Refining a minibinder against a nitrogen regulatory protein

The target is a nitrogen regulatory protein from Hyphomicrobiales: MTDISQLIAPDAVLAGLKAMSKEQCLDLLARHAAAATGVASDVIATALKRREALGSTGIGNGIAMPHAPIDGLIAPFGLLACLAKPLPFDAVDGEPVDILCLILTPEAGQGQHLNALACVARRLQRPEIREAIRRARHPQDVHAALCES

The starting design is a 93-residue minibinder: QNFIEELFEKIRKIFKQVQPPNLFENLIFILVKDFDPSDYSKKEIDEFAEALEELFEEFLEKKFKKQGGEMKDYDEGFDFIKELLEEIKEENQ

The predicted pose of the binder on its target:
């Protein structure tokens, strides 16, 4: 899957999300993903925290990409979240995170997993895209900044 | 050339610290964040890819014997990394 708009639906965008800790942030993302996918929130949260414990998914420039394979998921699912305030996330550049892209994948298919991660990460590492996302006032504008040229 | 050396140092740290499920994820994030293809010729990118393949083969030889992971996961991950580097090389066309 190389089309970000197929990974992240227009209604899978959260603006102004409030989180006080990395753990709470992952729980909030899991709750929203559960509502969209039908997978239990605690299953998603446990998987995200297990992956995060192996090393932060904060990739730098204010971006984190929490991700995990999820048993029972039938298609990749993505969710873009903008935090109301930057959050310490142990990112590789030591900077707090304000843009998160959650990616959940079916357990089978490492290729789908890596492709989704690379596709979104390449987009978000472009400074003009990050600036457009941060300036956007509505979820639809955030989605457009990520998914449209 | 100091940038290439710094990049390989980051990659070596990942090989030492991270197990296969996360290995390729971290490698993608490093390449996407730190590797600016506009700074390099196609020949330099080819040289980097060759050096990375050699480092990866050495890593597999040591880790695979000790941990017994599935070869398929390593093959798919490495194939993806080679494909990503080829896409980076072709950006100037």
């Amino acid at each position: 899957m190389t089309d970000i708009s197929q990974l992240i639906a227009p209604d899978a965008v959260l603006a102004g999300l409030k989180a006080m800790s990395k753990e709470q942030c992952l729980d909030l993302l899991a709750r929203h993903a559960a509502a969209a996918t039908g997978v239990a929130s605690d299953v998603i949260a446990t998987a995200l925290k297990r992956r995060e414990a192996l090393g932060s998914t904060g990739i730098g420039n204010g971006i984190a990409m929490p991700h995990a394979p999820i048993d029972g998921l039938i298609a990749p699912f993505g969710l873009l979240a903008c935090l109301a305030k930057p959050l310490p996330f142990d990112a590789v550049d030591g900077e707090p995170v304000d843009i998160l892209c959650l990616i959940l994948t079916p357990e089978a298919g490492q290729g789908q997993h890596l492709n989704a991660l690379a596709c979104v990460a390449r987009r978000l590492q472009r400074p003009e895209i990050r600036e457009a996302i941060r300036r956007a006032r509505h979820p639809q504008d955030v989605h457009a900044a990520l998914c449209e040229s | 050339q100091n940038f290439i050396e710094e990049l390989f140092e980051k990659i070596r740290k990942i090989f030492k610290q991270v197990q296969p499920p996360n290995l390729f994820e971290n490698l993608i994030f490093i390449l996407v964040k730190d590797f600016d293809p506009s700074d390099y010729s196609k020949k330099e990118i080819d040289e980097f890819a060759e050096a990375l393949e050699e480092l990866f083969e050495e890593f597999l030889e040591k880790k695979f014997k000790k941990q017994g992971g599935e070869m398929k996961d390593y093959d798919e991950g490495f194939d993806f990394i080679k494909e990503l580097l080829e896409e980076i090389k072709e950006e100037n066309q």

All structures and outcomes here are computed, and none has been checked by experiment.

The binder rests on the target with helices 2 and 4. On helix 2, its F24, I28, F29 and V32 cover a largely nonpolar patch that includes target I59, L114, L117, A118 and A121. Binder N22 lies against target L54, while binder E25 forms a salt bridge with target R51 and hydrogen bonds with H67 and H113. On helix 4, F80 joins the nonpolar contact, and L84, E87 and E91 gather around target R122. Each candidate makes swaps in the working design, the best binder so far, and is compared with it.

Candidate 1. F24Y/L84M/E91R is expected to hurt. Beforehand, binder F24 touches target L114, while binder L84 leans on target R122 and binder E91 pairs with its charge. Afterward, the binder cannot be placed reliably. Charge repulsion or a hydroxyl in a nonpolar contact could be responsible, but the effects cannot be separated. The starting design stays.

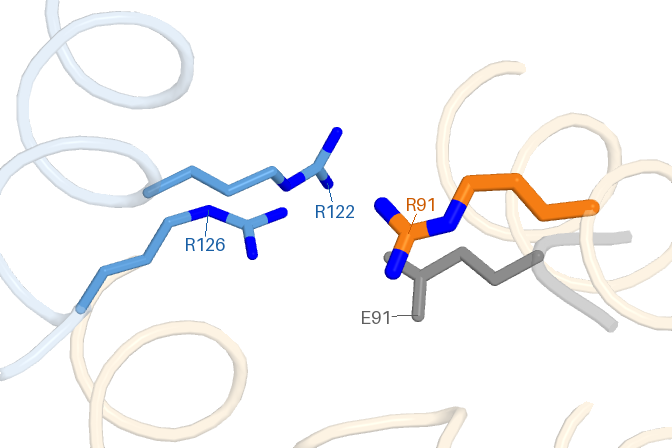
The E91R swap near target R122 and R126, with the old side chain gray, the new one orange and target residues blue. Throughout, dashed lines are the polar contacts of just the one model drawn; the text goes by what most predictions agree on, which may be fewer bonds.

Candidate 2. F29W is about level by the score and is not kept. On helix 2, the larger ring still meets target I59, L117 and A121, and trades H67 for M65. This patch seems to accept either aromatic side chain without rewarding the extra bulk.

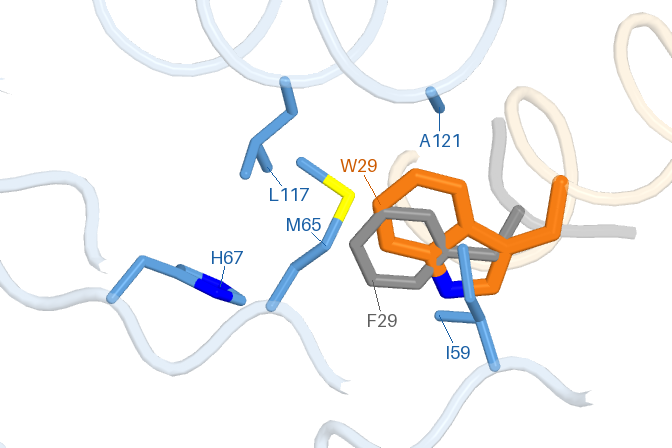
F29W with target I59, M65, H67, L117 and A121.

Candidate 3. E76N brings a predicted loss and is dropped. The helix 4 glutamate only grazes target Q110, yet with a shorter, neutral asparagine the binder has no dependable pose. The negative charge may matter, though so faint a contact does not explain the result.

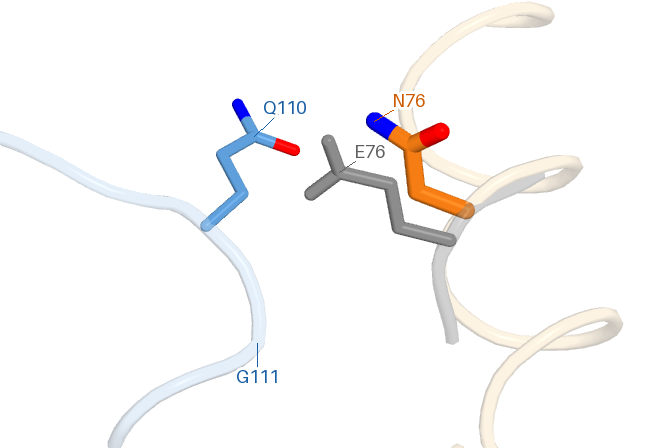
E76N beside target Q110 and G111.

Candidate 4. With N22I, the design is more likely to bind, by the model. On helix 2, isoleucine keeps the asparagine's contact with target L54 and also reaches R51, while binder P21 settles against target H113. A branched hydrocarbon plausibly suits the leucine and the nonpolar stem of the arginine better than an amide does. This becomes the working design.

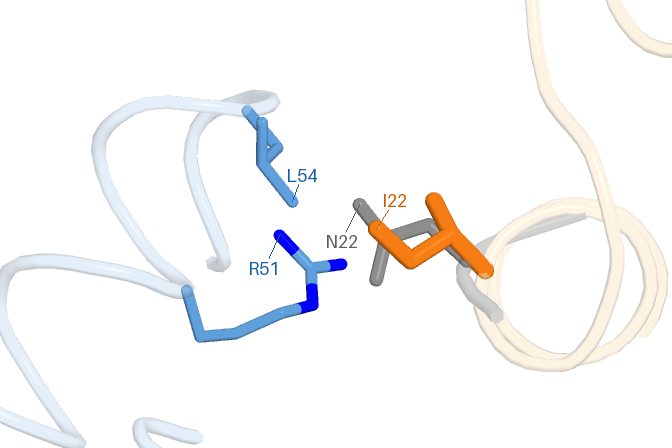
N22I with target R51 and L54.

Candidate 5. E25D is inferior by the score, so glutamate stays. Aspartate preserves the salt bridge to target R51 and the hydrogen bonds to H67 and H113, but no longer nestles against those histidines. Binder P21 also leaves target H113, and binder D73 loses a backbone hydrogen bond with target Q110. Side-chain length appears to count here even when the charge is unchanged.

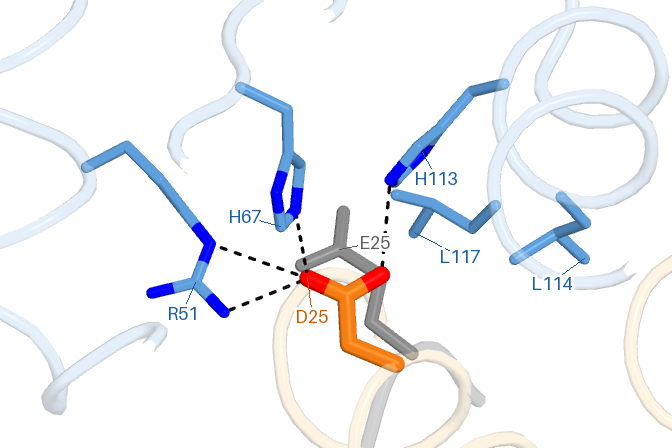
E25D among target R51, H67, H113, L114 and L117.

Candidate 6. E25Q/E87H/I88S gives a large predicted loss and is discarded. In the working design, binder E25 pairs with target R51, and on helix 4, E87 pairs with target R122 while I88 just brushes it. The candidate has no reliable placement. Removing acids that face arginines is a likely cause, although no single swap can be blamed.

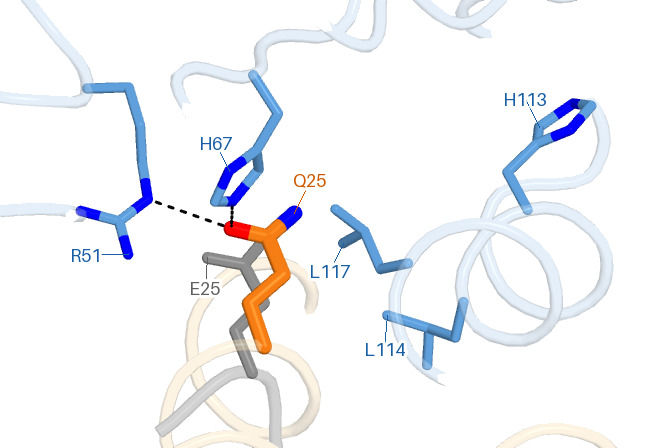
E25Q with target R51, H67, H113, L114 and L117.

Candidate 7. Q19P is expected to help and joins N22I in the working design. Neither residue at this loop position makes lasting contact with the target, and binder P21 loses its contact with target H113, so the interface offers no explanation. Proline restricts the backbone and may steady the loop leading into helix 2.

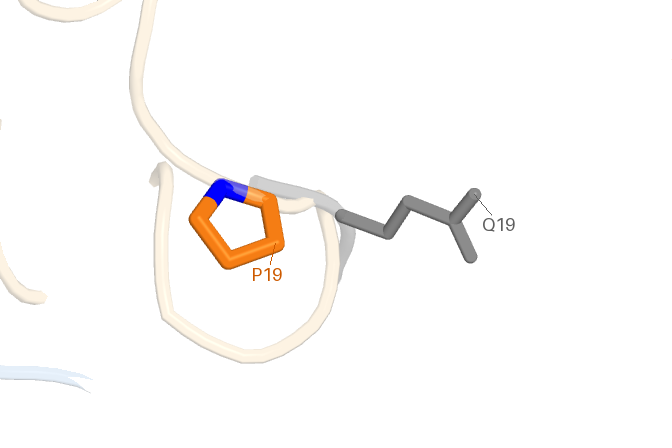
Q19P, with no target residue near enough to draw.

Candidate 8. F80V makes little predicted difference, and phenylalanine is retained. From helix 4, valine still meets target L114 and N115 but falls short of A118, and binder E25 loses contact with target L117. A smaller nonpolar side chain seems sufficient here.

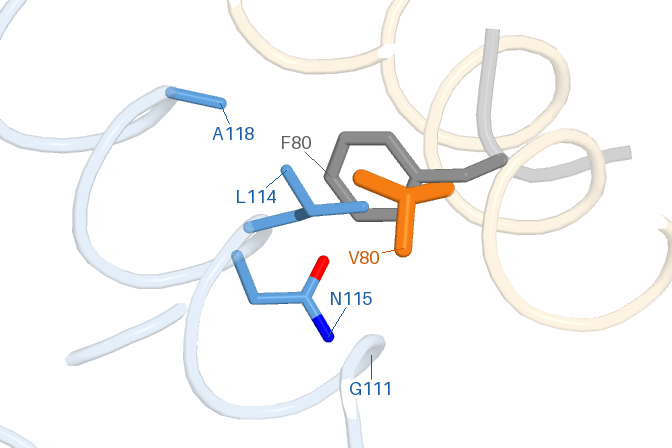
F80V facing target G111, L114, N115 and A118.

Candidate 9. P37Q is expected neither to help nor to hurt, and is set aside. The loop proline has no regular target partner, whereas glutamine skims target R126. Binder D36 gains a salt bridge to target R122 as binder L84 loses contact with that arginine, changes that may offset each other.

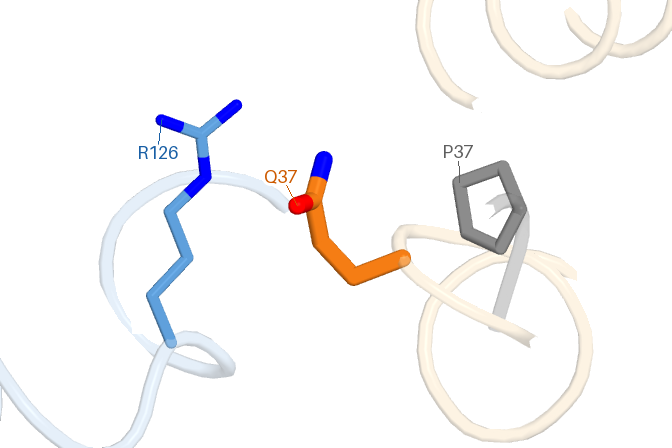
P37Q near target R126.

Candidate 10. E25L/F29Y/K33R is far less likely to bind, by the model, and is not adopted. Before these helix 2 swaps, E25 bonds with target R51 and H67, F29 sits in the patch around target I59, and K33 now lies against target G60 and Q125. After them, no trustworthy pose emerges. Leucine cannot replace glutamate's polar bonds, which makes it a suspect, but the other swaps may contribute.

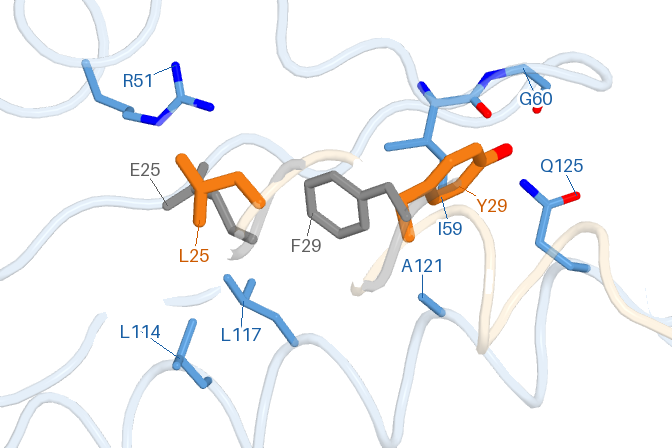
F29Y and E25L laid onto the earlier design's pose, with target residues including R51, I59, L117 and A121.

Candidate 11. E91R, this time alone, is far inferior by the score. The helix 4 salt bridge to target R122 gives way to positive charges close together, and binder L84 loses its contact with the same arginine. Because the swap is isolated, it is good evidence that replacing attraction with repulsion is costly here. E91 stays.

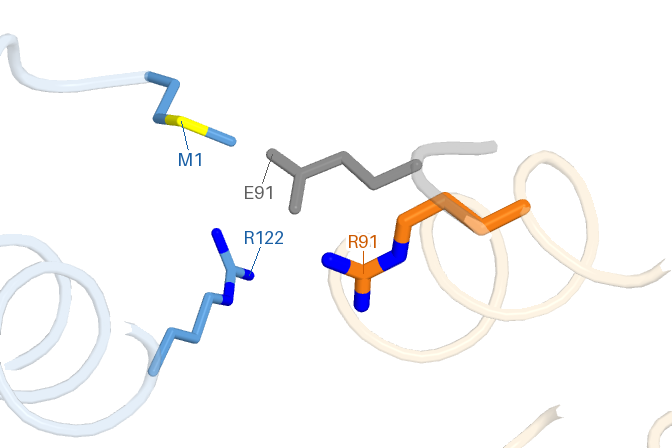
E91R with target M1 and R122.

Candidate 12. F24L/I28E/F80Q is expected to hurt badly and is left behind. The original side chains converge on target L114 from helices 2 and 4, with binder I28 and F80 also covering target A118. With the replacements, the binder's position is uncertain. Putting an acid and an amide against this nonpolar surface is probably unfavorable, but each swap's share is unknown.

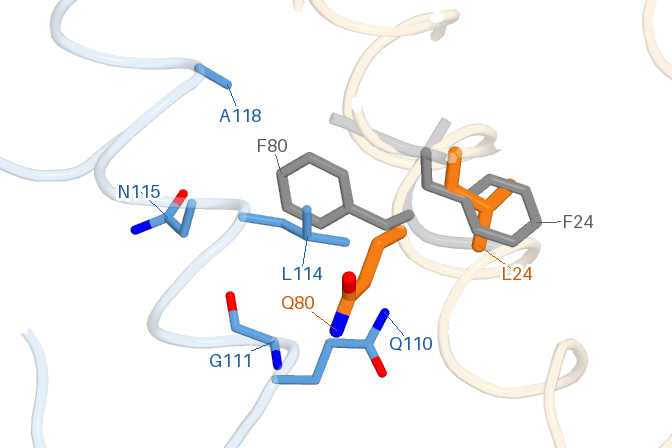
F80Q and F24L laid onto the earlier design's pose, near target Q110, G111, L114, N115 and A118.

Candidate 13. F64Y yields no clear predicted gain or loss and is not carried forward. Neither ring at this helix 3 position engages the target consistently, which may be why the added hydroxyl matters little.

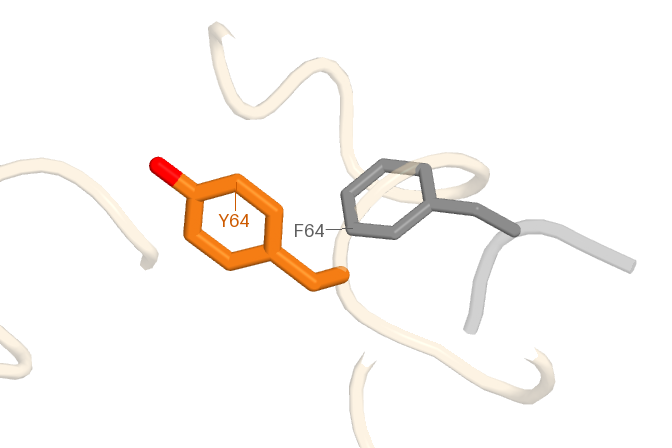
F64Y, with the old binder laid onto the new pose and no target residue close enough to show.

Candidate 14. K33R leaves the design about as likely to bind, by the model, so lysine remains. Arginine keeps this helix 2 position against target Q125 but gives up G60. Both side chains are long and positive, and they seem interchangeable here.

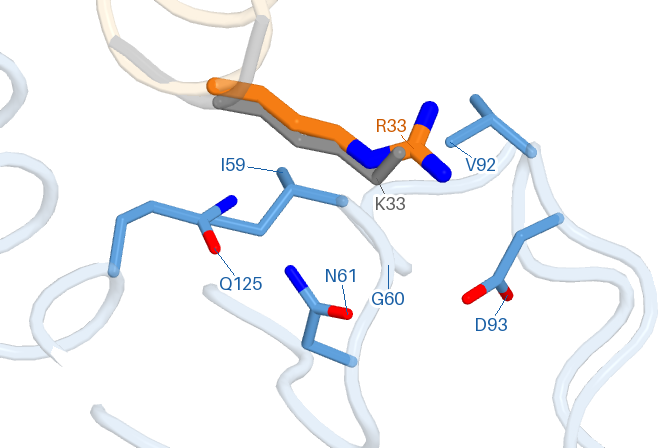
K33R near target G60, V92, D93 and Q125.

Candidate 15. K16E/K33R/P37Q is superior by the score and becomes the working design. Binder position 16, on helix 1, has no persistent target contact before or after. Where K33 rested on target G60 and Q125, R33 only brushes V92 and Q125, and binder Q37 newly grazes target R126. Binder D36 pairs with target R122, binder P21 meets target Q110, binder L84 shifts from target R122 to A118, and binder F29 loses target L117. K33R and P37Q were each neutral alone, which points to K16E or to the combination, but K16E was never tested by itself.

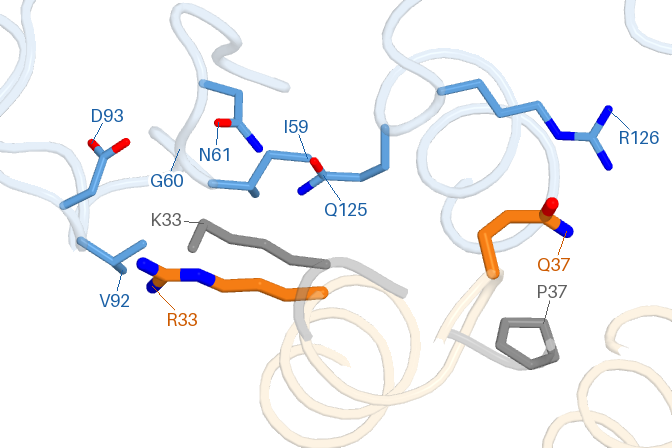
K33R and P37Q with target residues including G60, V92, Q125 and R126.

The best design overall carries K16E/Q19P/N22I/K33R/P37Q, has a confidently modelled interface, and shows a large predicted gain over the start: QNFIEELFEKIRKIFEQVPPPILFENLIFILVRDFDQSDYSKKEIDEFAEALEELFEEFLEKKFKKQGGEMKDYDEGFDFIKELLEEIKEENQ

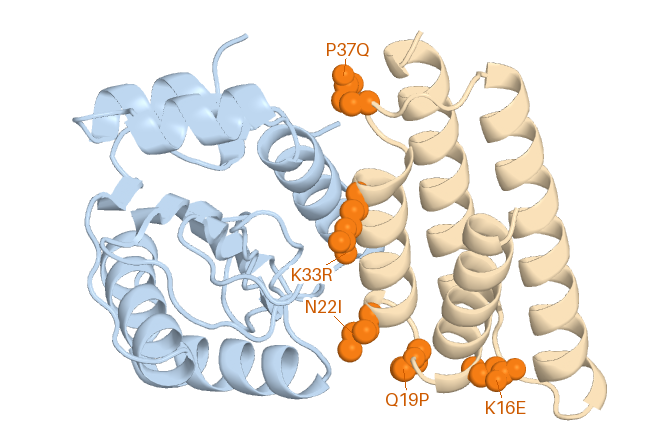
The whole final complex, with the target pale blue, the binder pale orange and side chains that differ from the start as orange spheres.

The predictions favor a binder that covers the target's patch around L114, A118 and A121 with nonpolar side chains, here F24, I28, F29, V32 and F80. Size has some latitude, since tryptophan at binder position 29 and valine at 80 are each tolerated. At position 22, isoleucine is preferred to asparagine against target R51 and L54. Proline at binder loop position 19 and the combined K16E/K33R/P37Q swaps are also favored, though contacts do not clearly explain why.

Around that patch, the predictions favor acids facing the target's arginines. Binder position 25 does best with glutamate, which fits among target R51, H67 and H113, while binder E87 and E91, joined by D36, pair with target R122. The clearest things to avoid in the binder are arginine at 91, a shorter acid at 25 and asparagine at 76. Removing the acids at 25 and 87, or putting polar groups at 28 and 80, also looks risky, although that evidence comes only from combined swaps.